# Designing a minibinder for a DUF5615 protein

The target is a DUF5615 domain-containing protein from the Bacteroidota/Chlorobiota group.

Target sequence: MKILFDANLSYRLVKKLAEIYPECLHVNRTGLPIPAIDRDIWDWGEKNDCIIVTNDEDFLNLSIQLGAPPKVVLLQIGNQSTTQIARILTERFEDIKALYLAEDYHVLEIF

Starting binder: MISIILKNLTTGEEYAEKVDAEDTEKIKEVYNKFRKIILEKGKRYELLMSSDGDNIDGTAELAYELQ

Co-folded model of the target and the binder:
Amino acid sequence: MKILFDANLSYRLVKKLAEIYPECLHVNRTGLPIPAIDRDIWDWGEKNDCIIVTNDEDFLNLSIQLGAPPKVVLLQIGNQSTTQIARILTERFEDIKALYLAEDYHVLEIF
Amino acid sequence: MISIILKNLTTGEEYAEKVDAEDTEKIKEVYNKFRKIILEKGKRYELLMSSDGDNIDGTAELAYELQ
Repeated sequence: MKILFDANLSYRLVKKLAEIYPECLHVNRTGLPIPAIDRDIWDWGEKNDCIIVTNDEDFLNLSIQLGAPPKVVLLQIGNQSTTQIARILTERFEDIKALYLAEDYHVLEIF
Repeated sequence: MISIILKNLTTGEEYAEKVDAEDTEKIKEVYNKFRKIILEKGKRYELLMSSDGDNIDGTAELAYELQ
């Protein structure tokens, strides 16, 4: 299960989450231009079998328009530290894994 | 068509509203309603979206949880 963190999230999440999400990476490490446009991030995530983790509702809109894959985890948690975001993603590991394995679900919102 | 889904994490029961994927205003309305329910009433729900979702008759469970 590969996690792709959107540009608005700290690249420091990769190191914090490496043990529980060993294949996670940040969009700045994909080889896409910096800044990357949302559609290119979407297409990269599809090609690489990623779940996109983001706080940007533009990815919800893309999921509605284009369908899965890729699947989306949308963070609805406001301004949180990178440490708190890492804690939340660790606590919700089983829910994110269930999203990854599900046939019917495309988007999970975390509060 | 998409389904916007509240899933009860304790029971696995789902309540869904089907909305036309092009009806942007209705999509926002349903998302705002369900997000408000989660923020006000309980972290025991998940908010999910599916393009293949069924209408699930979970209205009684949702009404009970919102009391």

All structures and binding effects here are model predictions, so experiments might show something different.

## The loop beside target Asp104

The first candidate changes binder Thr10 to Asn and Asp52 to Asn. Thr10 has no stable target contact, while Asp52 sits near target Asp104. With both mutations, the binder is predicted to bind far more strongly, and it becomes the parent for further changes.

Asn10 still has no stable contact, and Asn52 grazes target His106. Binder Asn55 gains a hydrogen bond to target Asp104, and binder Lys43 now meets target Phe111. Relief of repulsion between two aspartates is a plausible reason, though neither mutation is tested alone.

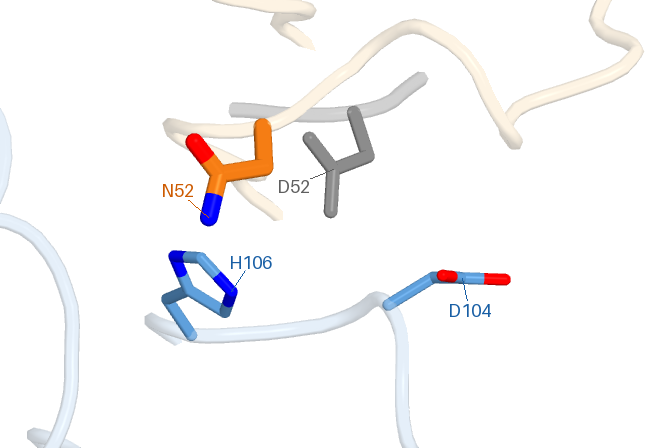
Asp52 to Asn near target Asp104 and His106, with the old side chain gray, the new one orange and target residues blue. The close-ups each come from a single predicted structure, whose polar contacts are dashed; only those that persist from model to model count as bonds in the text.

## The helix and strand around target Glu109

Next come Arg35 to Asn, Glu46 to Trp and Asn52 to Thr. The helix residue Arg35 forms salt bridges with target Glu57 and Glu109, Glu46 lies against target Leu108, and Asn52 grazes target His106. Against the parent, predicted binding is far worse. No reliable pose emerges, perhaps because short, neutral asparagine cannot replace those salt bridges.

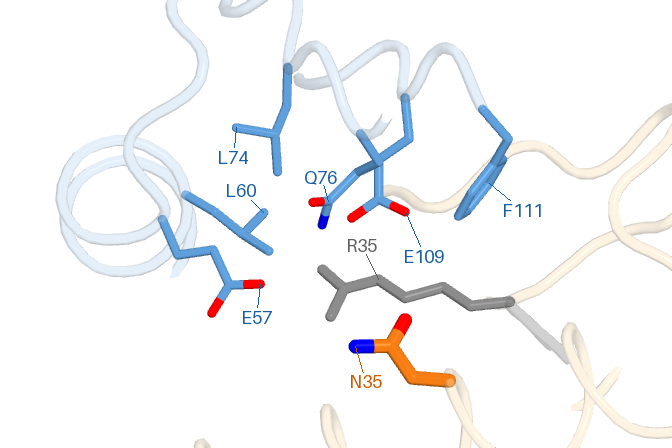
Arg35 to Asn, with target Glu57, Glu109 and Phe111.

Another candidate pairs Tyr31 to Leu with Leu47 to Ile. Tyr31 rests on target Leu60 and Glu109, while the strand residue Leu47 bonds backbone to backbone with target Glu109 and touches target Phe111. The prediction is weaker binding. Ile47 keeps its contacts, but Leu31 only skims the target, and binder Ile2, Glu14 and Leu39 lose contacts. The combination may loosen the fit.

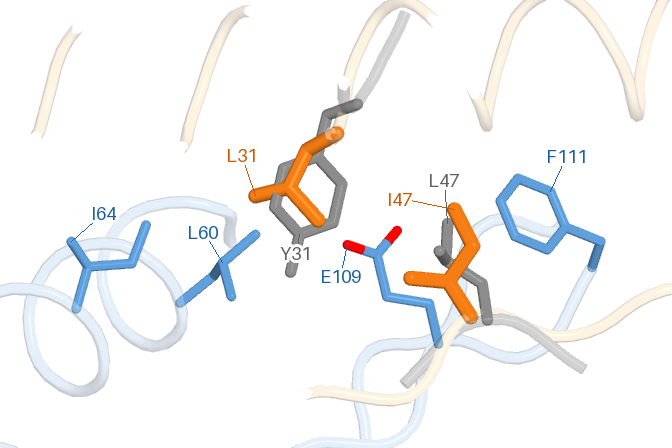
Leu47 to Ile and Tyr31 to Leu, with target Leu60, Ile64, Glu109 and Phe111.

Now Arg35 changes to His, Leu47 to Phe and Met49 to Ile. This involves the salt bridges, the contact with target Phe111, and a methionine that lies on target Ser63, Ile64 and Val107. So altered, the binder probably binds far more weakly than the parent. Its placement is uncertain, but mostly neutral histidine seems a poor partner for two glutamates.

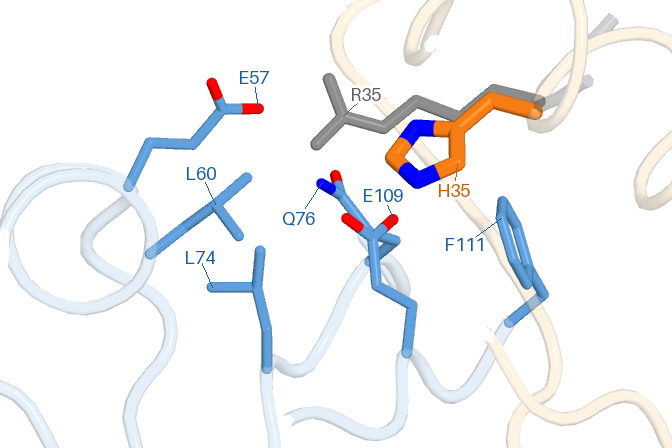
Arg35 to His, overlaid on the parent's pose, with target Glu57, Glu109 and Phe111.

Leu39 to Glu, Lys43 to Glu and Leu47 to Met alter three residues touching target Phe111, with Lys43 also bonding to its backbone. Computed binding is judged far worse than the parent's. There is no dependable pose to inspect, though two new negative charges may suit neither the aromatic ring nor the acidic surface nearby.

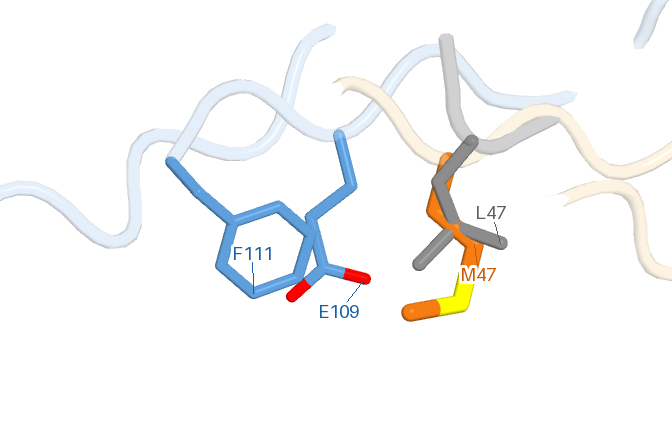
Leu47 to Met, with target Glu109 and Phe111.

## Around target Tyr105 and His106

The next candidate combines Glu14 to Arg, Ile38 to Leu and Asn52 to Thr. The old residues hydrogen bond to target Tyr105, lean on target Phe111 and graze target His106, respectively. Predicted binding falls sharply. The binder finds no convincing position, so the contacts cannot say which mutation matters.

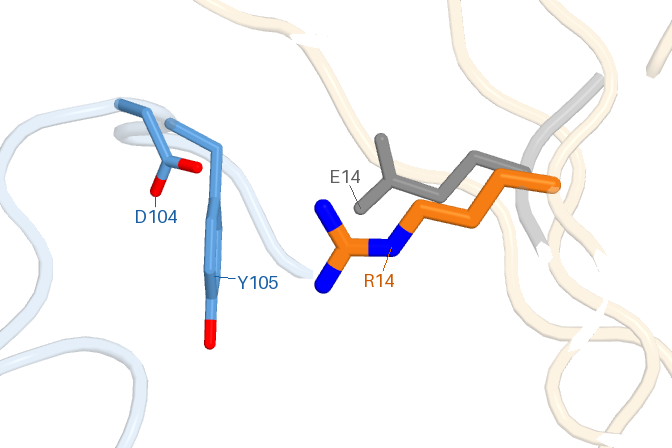
Glu14 to Arg, with target Asp104 and Tyr105.

Ala21 to Pro and Ser51 to Gln both sit in loops. Ala21 brushes target Ile64, and Ser51 hydrogen bonds to target His106. Carrying these, the binder is expected to be far weaker. Pro21 still brushes Ile64, and Gln51 reaches target Ser63 and Gly67, but binder Ile5 and Glu14 lose target Tyr105, and binder Asn55 loses target Asp104. The longer side chain may win local contacts at the expense of others.

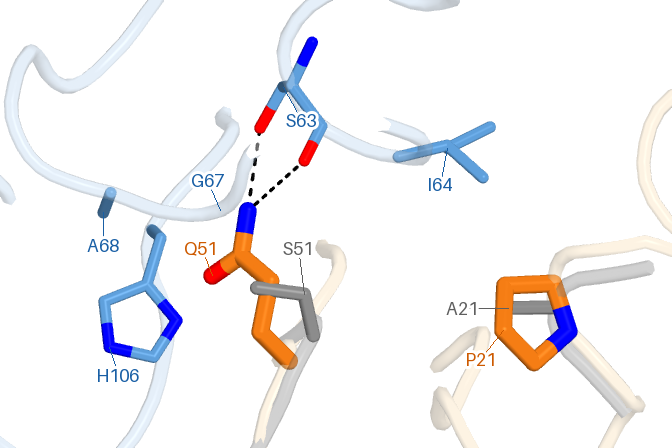
Ser51 to Gln and Ala21 to Pro, with target Ser63, Ile64, Gly67 and His106.

Then come Glu46 to Leu, beside target Asp95 and Leu108, and Ser51 to Trp, at the hydrogen bonds to target His106. Compared with the parent, modelled binding is far poorer. No pose can be trusted, but tryptophan may simply be too bulky for serine's place.

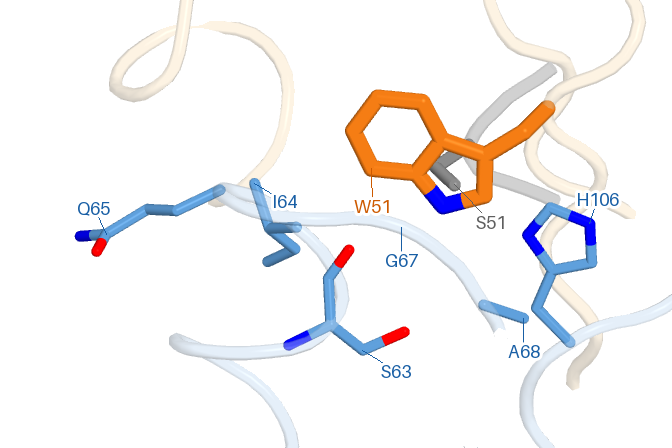
Ser51 to Trp, with target Ser63, Gly67 and His106.

Tyr31 to Leu returns alongside Ser50 to Leu and Ser51 to Gln. Tyr31 covers target Leu60, and the serines hydrogen bond to the backbone of target Asp104 and to target His106. The forecast is much weaker binding. Leu50 trades its hydrogen bond for packing against target Asp104 and Tyr105, Gln51 meets target Gly67, and Leu31 makes little contact. Binder Leu39 and Leu47 lose target Phe111, suggesting that larger residues here may unseat the other end of the interface.

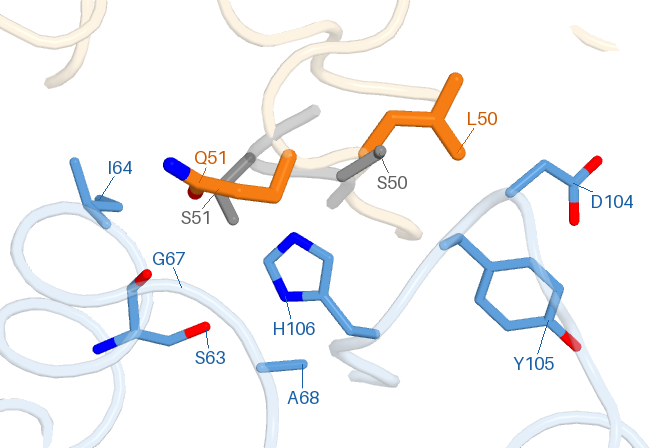
Ser51 to Gln and Ser50 to Leu, with target Gly67, Asp104, Tyr105 and His106.

## The hydrophobic contacts

Ala21 to Ser and Tyr31 to Ser replace a light contact with target Ile64 and the ring over target Leu60. This binder is probably far weaker than the parent. Its pose is unresolved, though small polar residues might leave that greasy patch poorly covered.

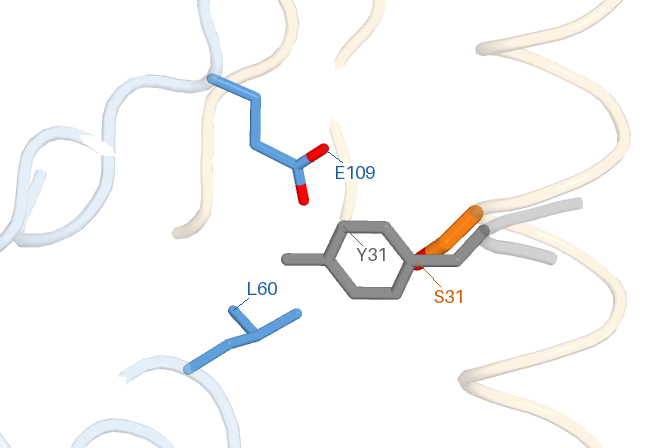
Tyr31 to Ser, with target Leu60 and Glu109.

Ile5 to Val, Arg35 to Tyr and Leu48 to Tyr come together. Ile5 and Leu48 touch target Tyr105, Leu48 also meets target Leu108, and Arg35 supplies the salt bridges. Set against the parent, binding is predicted to be far worse. Again there is no credible pose, as with each earlier candidate lacking the positive charge at 35.

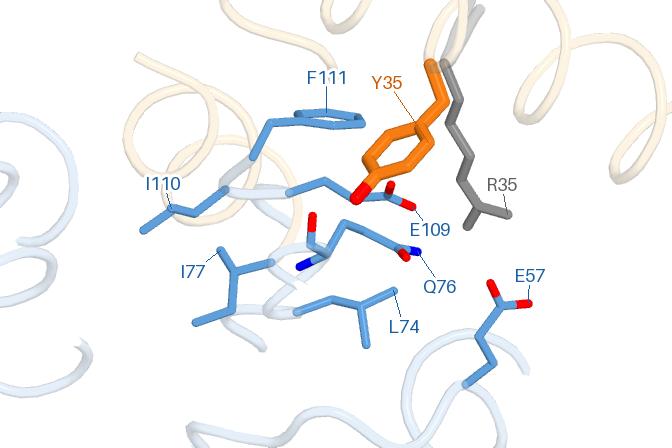
Arg35 to Tyr, overlaid on the parent's pose, with target Glu57, Glu109 and Phe111.

Ile2 to Ala shortens a residue on target Ile64, while Ile38 to Leu and Leu47 to Ile reshape two on target Phe111. Computed binding drops steeply. Without a settled pose the cause is unclear, although even conservative swaps could add up to poor packing.

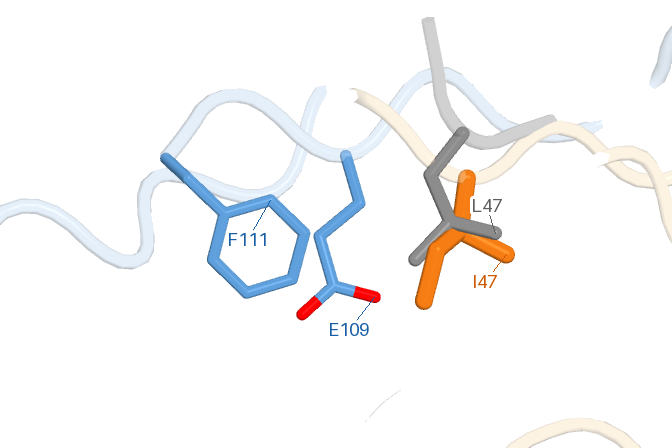
Leu47 to Ile, with target Glu109 and Phe111.

Next are Glu14 to Leu, Tyr31 to Leu and Ala63 to Pro. Glu14 bonds to target Tyr105, Tyr31 rests on target Leu60 and Glu109, and Ala63 has no lasting contact. With these, the binder is likely stronger, and it becomes the parent.

Leu14 and Pro63 make no stable contacts, and Leu31 only skims the target. Binder Met49 gains target Leu60, and binder Ser51 and Asn52 bond to target Ser63 and the backbone of target Ala68, while a few other contacts disappear. The binder may settle differently, but no single mutation earns the credit. Leu31 also appeared in two candidates predicted to be weaker, so context seems to matter.

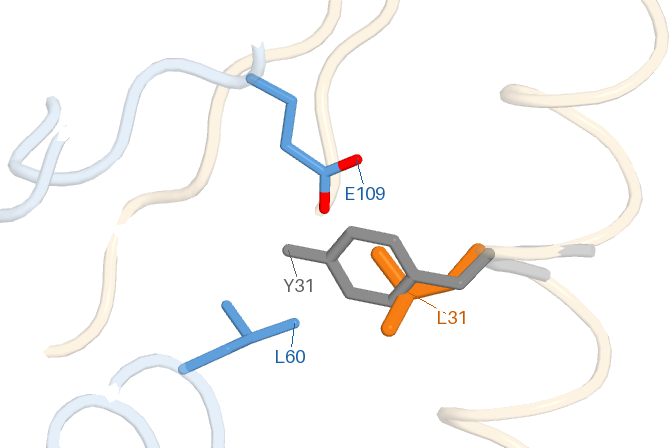
Tyr31 to Leu, with target Leu60 and Glu109.

## The central strand and its charged neighbors

Glu46 to Gln comes alone. In this parent, Glu46 forms a salt bridge with target Arg92 and touches target Leu108, but lies near the negative charge of target Asp95. Its predicted binding is judged better, making it the new parent. Gln46 keeps the Leu108 contact and hydrogen bonds to Asp95. Turning repulsion into a hydrogen bond apparently outweighs the lost salt bridge.

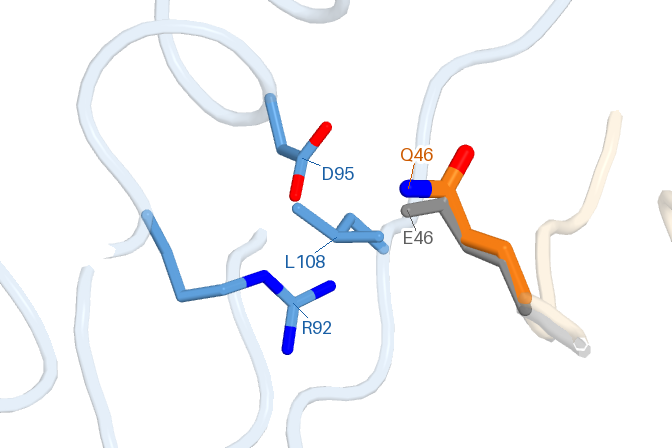
Glu46 to Gln, with target Arg92, Asp95 and Leu108.

Arg35 to Lys is paired with Asn52 to Tyr. Arg35 bridges both target glutamates, and Asn52 now contacts target Ala68 and His106. The prediction is a large loss of binding, and the pose shifts. Lys35 keeps target Glu109 and bonds to target Gln76, but loses target Glu57. Tyr52 gives up the hydrogen bond to Ala68. Either change could be responsible, and lysine may lack the broad head needed to span two carboxylates.

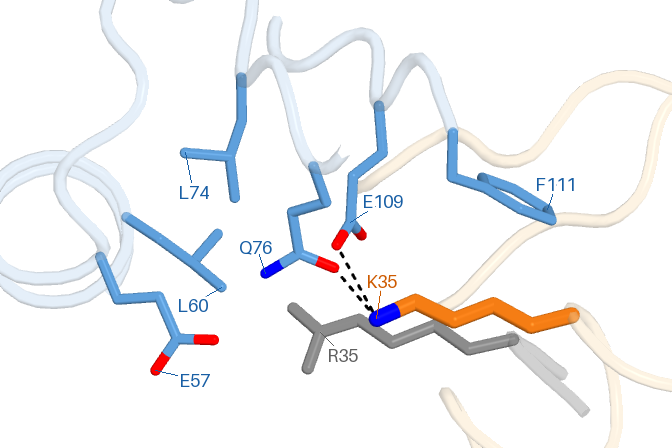
Arg35 to Lys, with target Glu57, Gln76, Glu109 and Phe111.

Leu48 to Val shortens a strand residue lying on target Tyr105 and Leu108. With this one mutation, the binder is expected to be far weaker than the parent. Val48 still touches both, but binder Gln46 loses its bond to target Asp95, and binder Asn52 no longer packs against target Ala68. Valine may fill the space less well, though the contacts only partly explain so large an effect.

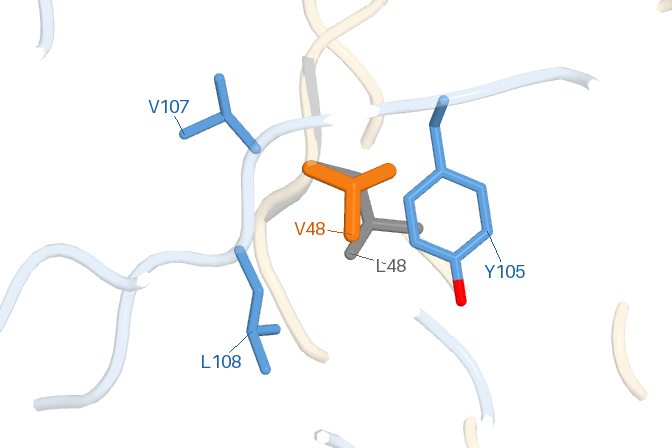
Leu48 to Val, with target Tyr105, Val107 and Leu108.

## What this target wants

The best design carries Thr10 to Asn, Glu14 to Leu, Tyr31 to Leu, Glu46 to Gln, Asp52 to Asn and Ala63 to Pro. It is predicted to bind far better than the start, with a confidently modelled interface.

Final binder: MISIILKNLNTGELYAEKVDAEDTEKIKEVLNKFRKIILEKGKRYQLLMSSNGDNIDGTAELPYELQ

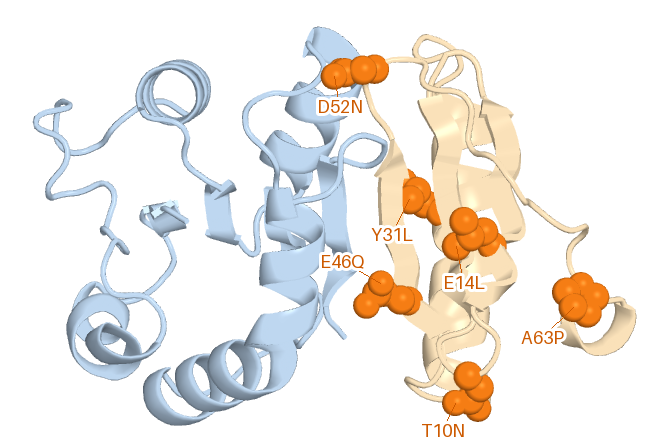
The final complex, with the target pale blue, the binder pale orange and side chains that differ from the start as orange spheres.

The predictions favor a binder strand that pairs its backbone, through Leu47 and Met49, with target His106, Val107 and Glu109. Hydrophobic side chains surround this pairing. Binder Leu48 covers target Tyr105 and Leu108, binder Ile2, Ile27 and Met49 meet target Ile64, and binder Ile38, Leu39 and Leu47 gather around target Phe111.

They also favor arginine at binder position 35 to span target Glu57 and Glu109, small serines at 50 and 51, and neutral amides at 46 and 52, where acids would face target Asp95 and Asp104.

The changes to avoid appear to be shortening binder Leu48, replacing Arg35, enlarging Ser51 and adding acids around target Phe111. Only Gln46 and Val48 were tested singly, so the other preferences rest on contacts and combined mutations.